Side-chain swaps in a minibinder for a Streptomyces DUF4232 protein

The target is a DUF4232 domain-containing protein from Streptomyces: MAAALATAGIAWGATAATATAAPAGPRTCALDDLYVSMGHKEGAAGSLYWSVVFTNTSSTKCALRGYPGVSAVDTAHHQIGPAATHSGSPYSTVTLTPAHTATAVLRTTNGPIGGPCQRTASYLRVYPPASHTAVLVPAPWKTCSNTFRTGPVNTEGTI

The starting design is an 86-residue minibinder: QINVKEVLRIAKKVEKEFEKELKEKYERKLRKGEGTAKELKEKYDKKKEIFSAMLKQIKKDFPPFHSLKELKKLLLKLKNKVLNQD

Predicted structure:
Amino acid sequence: MAAALATAGIAWGATAATATAAPAGPRTCALDDLYVSMGHKEGAAGSLYWSVVFTNTSSTKCALRGYPGVSAVDTAHHQIGPAATHSGSPYSTVTLTPAHTATAVLRTTNGPIGGPCQRTASYLRVYPPASHTAVLVPAPWKTCSNTFRTGPVNTEGTI
Amino acid sequence: QINVKEVLRIAKKVEKEFEKELKEKYERKLRKGEGTAKELKEKYDKKKEIFSAMLKQIKKDFPPFHSLKELKKLLLKLKNKVLNQD
Repeated sequence: MAAALATAGIAWGATAATATAAPAGPRTCALDDLYVSMGHKEGAAGSLYWSVVFTNTSSTKCALRGYPGVSAVDTAHHQIGPAATHSGSPYSTVTLTPAHTATAVLRTTNGPIGGPCQRTASYLRVYPPASHTAVLVPAPWKTCSNTFRTGPVNTEGTI
Repeated sequence: QINVKEVLRIAKKVEKEFEKELKEKYERKLRKGEGTAKELKEKYDKKKEIFSAMLKQIKKDFPPFHSLKELKKLLLKLKNKVLNQD
């Protein structure tokens, strides 16, 4: 048996392969990198859709991936009803260069079709994806029929 | 409730103030040798683009603003944020 071959087990210098991993993509957008606002509003087939818009206001690119946290609050910042649940749609990383935007679409019913409406909010409280801090976005949001959904952040305007 | 004409008027006024302050800032940097003319022009143009994008979104948000005070406070905050970025 060519046992002398065992010395070769040493040349498994696979270490080089592990050292060459490509750098990760751009940094995650922090709340301070963003201006958060309301965008397109549309009623269709008994649903009301209203987009939250994330604009990169920093001087470098950053990325958003996944679902925002969204809840409705009154002028005293008390939460009105449950926070939005996720639509369940798949998502990918969105890279925003300075001044560019992405959206997350919100959905409720267009009136009390499947149940009552909550009182009208003064703000939406929005956590960008992966953020532990939120901003209050002025919006007269009213959740109806126990339906408050958010899609993931995307550039296609999908929920 | 504030109306669309008031929002547009104030946004235009703040935009003019932003451009003036931004121009003065970068002219000072050029005189002090704190960058080449090309580098400073690029930074100037980028900041104008960023502030313009923010104003576009604010104009779309008109209905949610509850008072002129809220609008002015927001615009001042955003102006100072963009002016002070590196």

Every structure and binding outcome described here comes from computation, and none has been measured.

What happens to predicted affinity when K46F is introduced into the starting binder?

Result: It falls sharply. In the binder's second helix, K46 rests against target P98. Phenylalanine keeps that contact and also reaches target S59, so no lost contact explains the drop, though a rigid ring may fit poorly between these loops. The start remains the parent, the best design so far and the one on which the next swap is made.

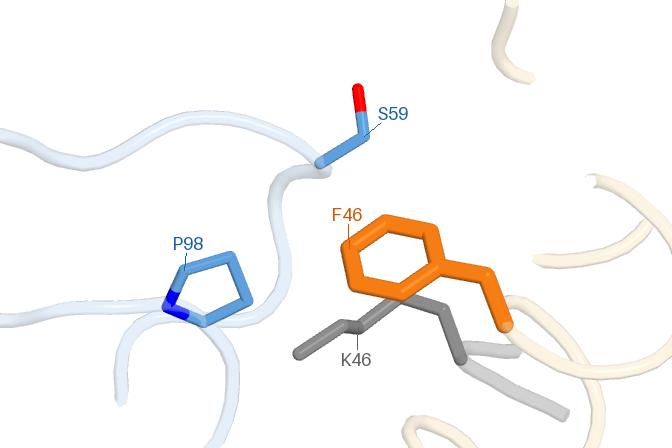
Binder swap K46F beside target S59 and P98, with the old side chain gray, the new one orange and target residues blue. Here and below, any dashes link polar atoms that lie close in one sampled model; only those that persist from model to model count as bonds in the text.

If Q85M were the only difference from the parent, would predicted binding remain the same?

Result: No, it would decrease. Q85, in the binder's tail, hydrogen-bonds to the backbone of target T57 and touches S58. Methionine lies along target T57, S58 and S59 but lacks the amide for that bond, which this polar loop seems to prefer. Q85 stays.

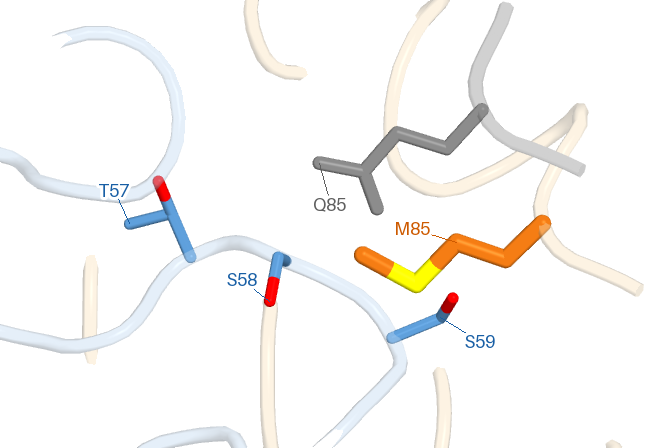
Q85M with target T57, S58 and S59.

Does I58Y+L78Y+K81L improve the modelled fit to the target?

Result: No, predicted binding worsens greatly. In the parent, binder I58 and L78 meet target Y35 from the second and third helices, while binder K81 hydrogen-bonds to target T57 and the D32 backbone. The variant cannot be placed reliably. Two added rings might crowd Y35, but no single swap can be blamed, and all are dropped.

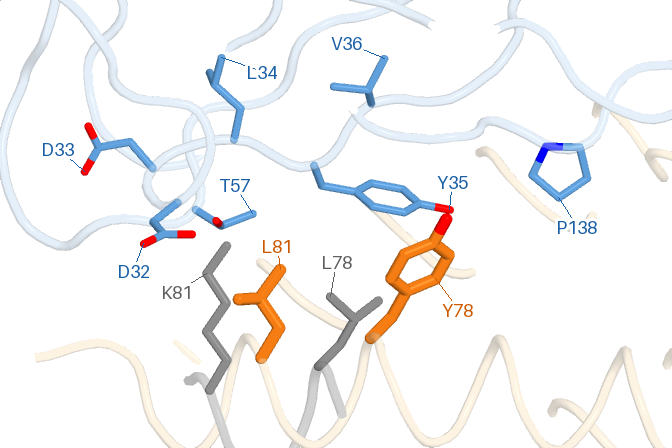
L78Y+K81L near target D32, Y35, T57 and P138.

Is the P64Y variant predicted to be an improvement on the parent?

Result: Yes, a large one. At the end of the binder's second helix, proline touches only target P138 and P140. Tyrosine keeps both and extends to target M38 and W50, while binder Q57 gains a hydrogen bond to target S37. The broad ring probably covers nonpolar surface that proline cannot reach. This variant becomes the parent.

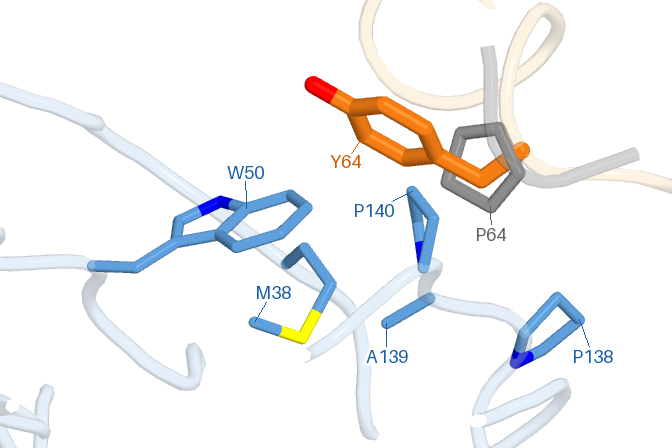
P64Y among target M38, W50, P138, A139 and P140.

Does I50T+M54R+D61E leave the binder's predicted affinity intact?

Result: No, it drops steeply. In the parent's second helix, I50 sits against target T57 and P98, M54 against target Y35 and T57, and D61 against target S37 and M38, with a hydrogen bond to the M38 backbone. No dependable complex emerges for the variant. Making two nonpolar contacts polar is a plausible cause, though the effects cannot be separated. The parent stands.

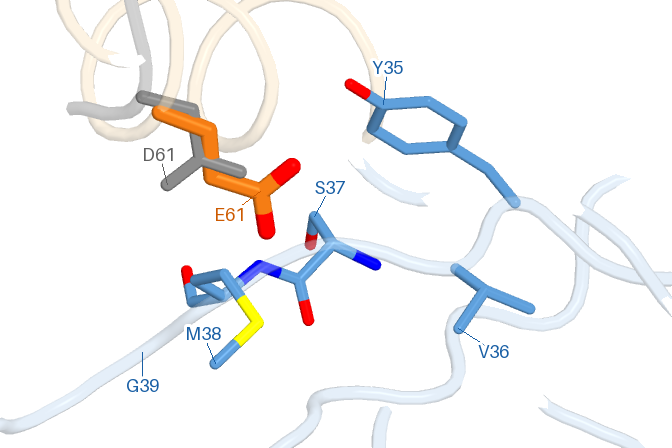
D61E, overlaid on the parent's pose, beside target Y35 through G39.

What happens to computed affinity when D86T enters the binder?

Result: It holds about steady. The binder's terminal D86 hydrogen-bonds to target S59 through its own backbone, whereas threonine only grazes S59. That bond appears to contribute little, as is common at a mobile chain end. The swap is not kept.

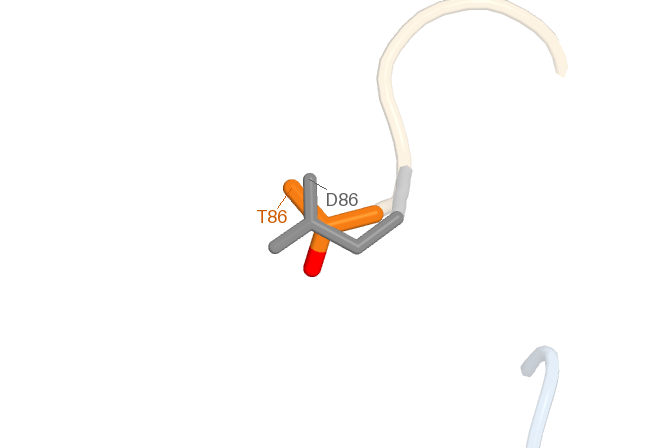
D86T on the binder, with no target residue near enough to draw.

If M54Q were the only change to the parent, would modelled binding stay the same?

Result: No, it would decrease. Both side chains lie against target Y35 and T57, so the contacts alone do not explain the loss. One possibility is that glutamine's amide gives up water here without finding a hydrogen-bond partner. The parent is unchanged.

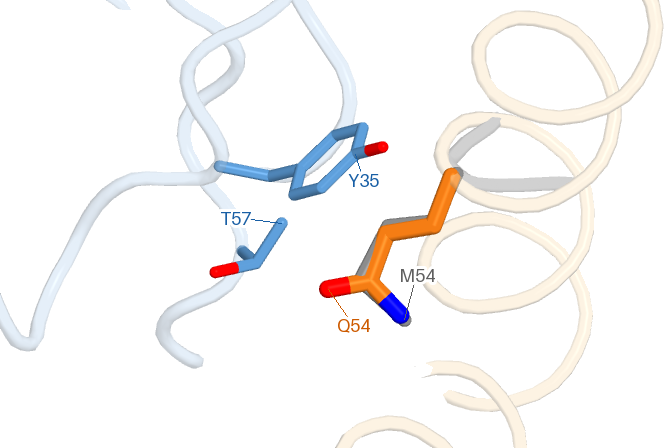
M54Q next to target Y35 and T57.

Does Q57T improve complementarity at the predicted interface?

Result: No, computed binding worsens. Binder Q57, in the second helix, leans on target Y35 and hydrogen-bonds to target S37. Threonine retains only the Y35 contact. Its short, branched side chain probably reaches this strand less well, and it is also less suited to a helix. Q57 is retained.

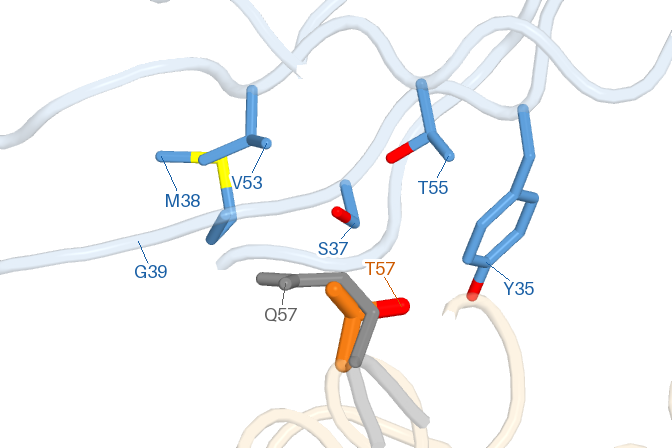
Q57T with target residues including Y35, S37 and V53.

Would you expect E49I+Q57R+Y64E to improve on the parent?

Result: No, it is predicted to be a long way behind. Binder position 49 nearly loses touch with target A99, and arginine at 57 meets target Y35 and V53 without the S37 bond. Glutamate at 64 keeps only target P138 from the tyrosine's patch. Binder D61 also lets go of target M38, and binder E70 loses its hydrogen bond to target Y123. A charge on the nonpolar patch is a likely contributor, but this step does not isolate it. None of the swaps is kept.

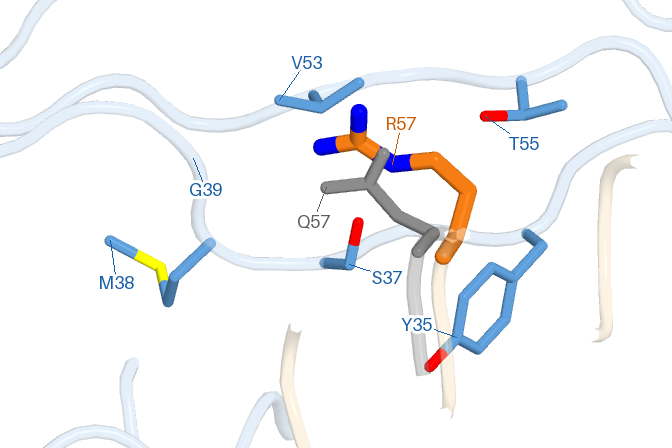
Q57R facing target Y35, S37, V53 and their neighbors.

Does M54A leave predicted affinity where it is?

Result: No, it actually increases, and A54 joins the parent. Alanine only brushes target Y35 and T57, where methionine makes full contact. Binder Q57 also loses its bond to target S37, and binder L78 leaves target Y35, so the contacts do not explain the gain. Since glutamine does worse and alanine better, a small, nonpolar, helix-friendly residue may let the helix settle more comfortably.

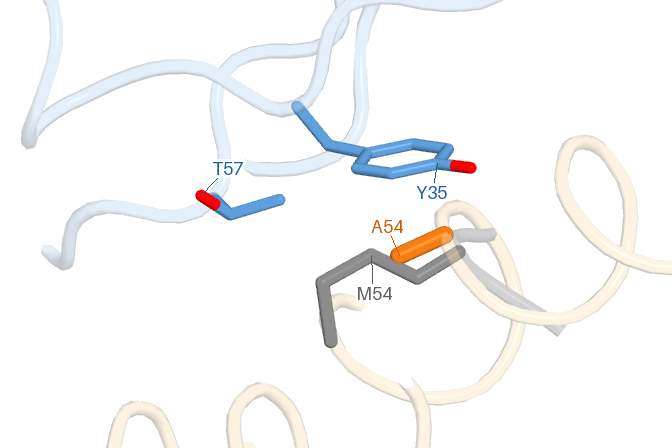
M54A beside target Y35 and T57.

What happens to predicted affinity when A53M+Y64W+Q85Y is introduced?

Result: It falls. Binder position 53 still touches target A99, and tryptophan at 64 covers target W50, P138, A139 and P140 as tyrosine does. Binder position 85 stays against target S58 but moves its hydrogen bond from the target's T57 backbone to that of D32, and binder K81 gains one to the backbone of target L34. These contacts offer no clear cause, although each swap adds bulk. The variant is set aside.

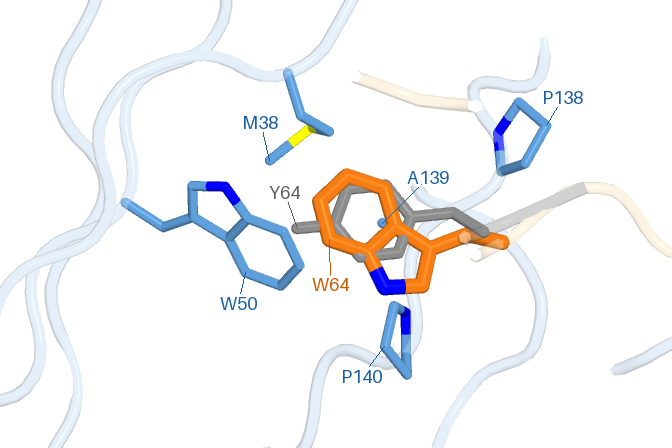
Y64W with target M38, W50 and P138 through P140.

If I50H were the only difference from the parent, would computed binding remain the same?

Result: No, it would decrease greatly. Binder I50 nestles against target T57 and P98, and with histidine there the binder finds no reliable placement. A threonine methyl and a proline ring offer a small nonpolar seat, which probably suits isoleucine far better than a polar ring. I50 stays.

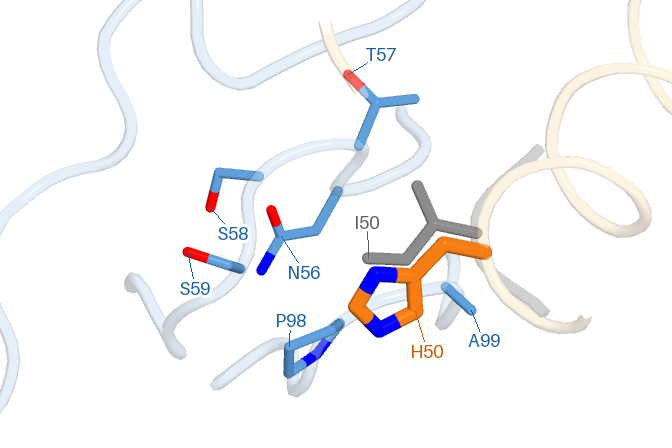
I50H near target N56 through S59, P98 and A99.

Does Y64I give a better modelled fit to the target?

Result: No, predicted binding worsens. The parent's tyrosine spans target W50, P138, A139 and P140. Isoleucine keeps the prolines and touches target M38, but gives up W50 and A139. Being nonpolar seems insufficient here, and a flat ring that reaches the tryptophan may be what counts. Y64 remains.

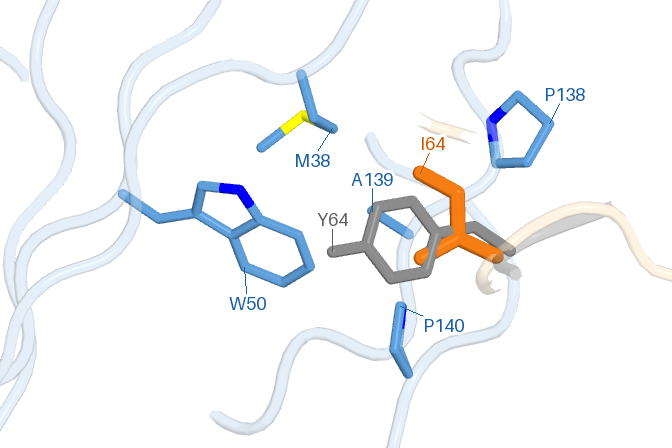
Y64I alongside target M38, W50 and P138 through P140.

Is Q57H+K60E+Y64F predicted to be an improvement on the parent?

Result: No, it is roughly equal. Histidine takes over glutamine's contact with target Y35, binder position 60 has no lasting contact with either charge, and phenylalanine covers the same patch as tyrosine. Binder A54 settles onto target Y35 and binder K81 bonds to the backbone of target L34, with no net benefit. The parent is kept.

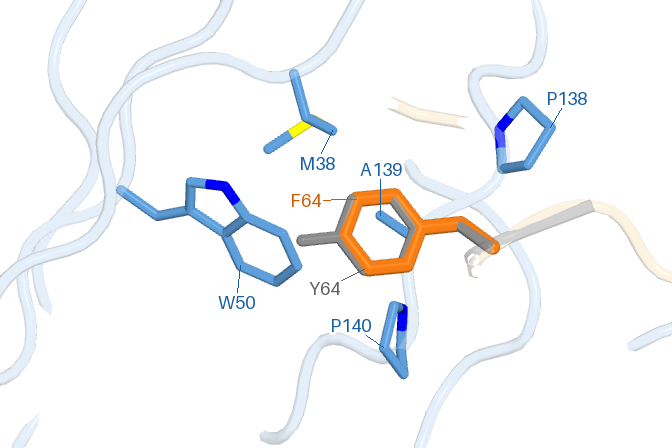
Y64F by target M38, W50 and P138 through P140.

Does K46L+D61N+F62I leave predicted affinity unchanged?

Result: No, it increases, and all three swaps pass into the parent. Leucine at binder position 46 touches target P98 as lysine does. Asparagine at 61 keeps aspartate's contact with target M38 and the bond to its backbone, and adds contact with target S37. Neither residue at binder position 62 engages the target steadily. Leucine may suit the proline without the bulk of phenylalanine, and a neutral amide may suit the strand, but the credit belongs to the set.

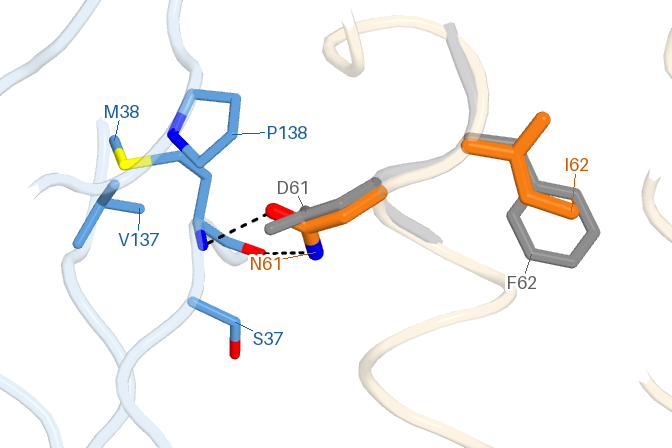
D61N+F62I with target S37, M38, V137 and P138.

What happens to computed affinity when Y64F is introduced alone?

Result: It holds steady. Both rings lie against target M38, W50, P138 and P140. Because this step removes only the hydroxyl, it suggests that the ring does the work. The parent keeps Y64.

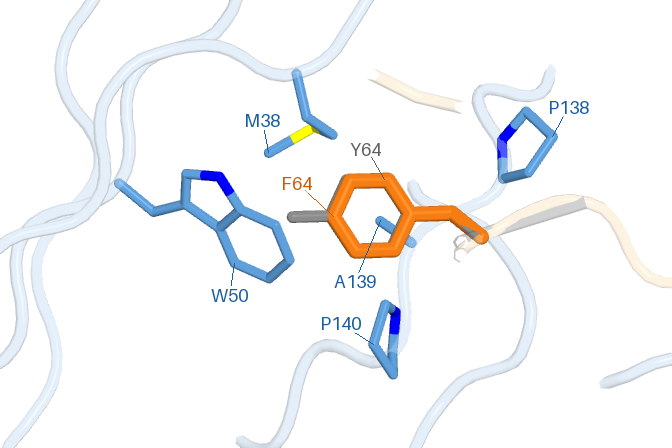
Y64F amid target M38, W50, P138, A139 and P140.

If K81E were the only difference from the parent, would predicted binding remain the same?

Result: Yes, about the same. From the binder's third helix, K81 hydrogen-bonds to the backbones of target D32 and T57 and to the T57 side chain, while glutamate makes no persistent contact. Binder Q85 gains a bond to the backbone of target S59, which may compensate, or the lysine's bonds may be worth little in competition with water. K81 stays.

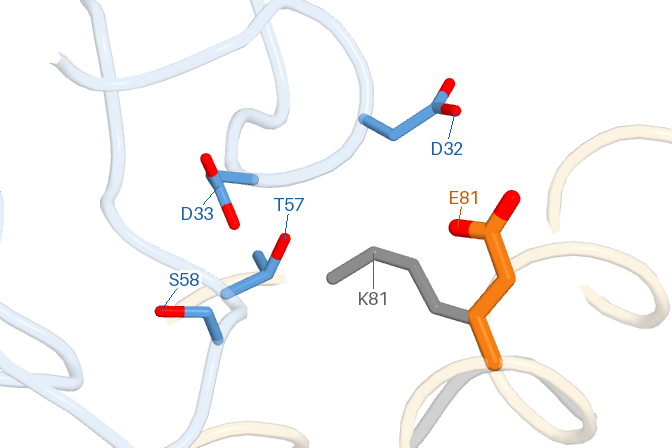
K81E near target D32, D33, T57 and S58.

Does I50E improve complementarity at the modelled interface?

Result: No, predicted binding worsens severely. Isoleucine rests on target T57 and P98, whereas the glutamate variant yields no trustworthy arrangement. As with histidine, a polar group seems poorly tolerated here, and burying a charge would be especially costly. The swap is dropped.

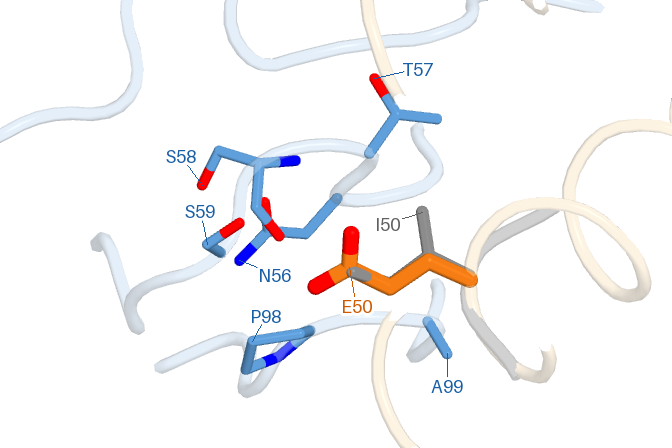
I50E, overlaid on the parent's pose, with target N56 through S59, P98 and A99.

The best design overall carries K46L+M54A+D61N+F62I+P64Y and is predicted to bind far better than the start, with a confidently modelled interface. Its sequence is: QINVKEVLRIAKKVEKEFEKELKEKYERKLRKGEGTAKELKEKYDLKKEIFSAALKQIKKNIPYFHSLKELKKLLLKLKNKVLNQD

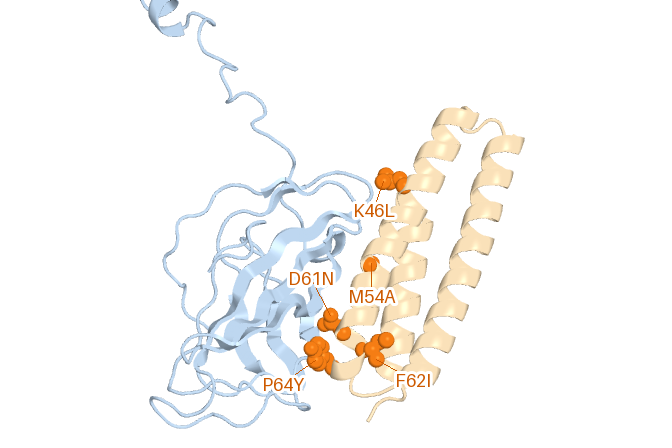
The whole final complex, with the target pale blue, the binder pale orange and side chains that differ from the start as orange spheres.

The predictions favor a binder with two nonpolar anchors. One is tyrosine or phenylalanine at position 64, covering target M38, W50, P138 and P140. Proline and isoleucine do less well there, while tryptophan and glutamate appear only in losing combinations. The other is isoleucine at binder position 50, against target T57 and P98, where polar or charged replacements are best avoided.

Between these anchors, the predictions prefer alanine to longer side chains at binder position 54, and glutamine to threonine at 57, over target Y35. They also favor binder L46, N61 and I62 as a group, with N61 bonded to the backbone of target M38, but disfavor phenylalanine at 46. Near the binder's end, glutamine at 85 suits the target's T57 loop better than methionine, whereas binder K81 and D86 can each lose their hydrogen bonds at little predicted cost.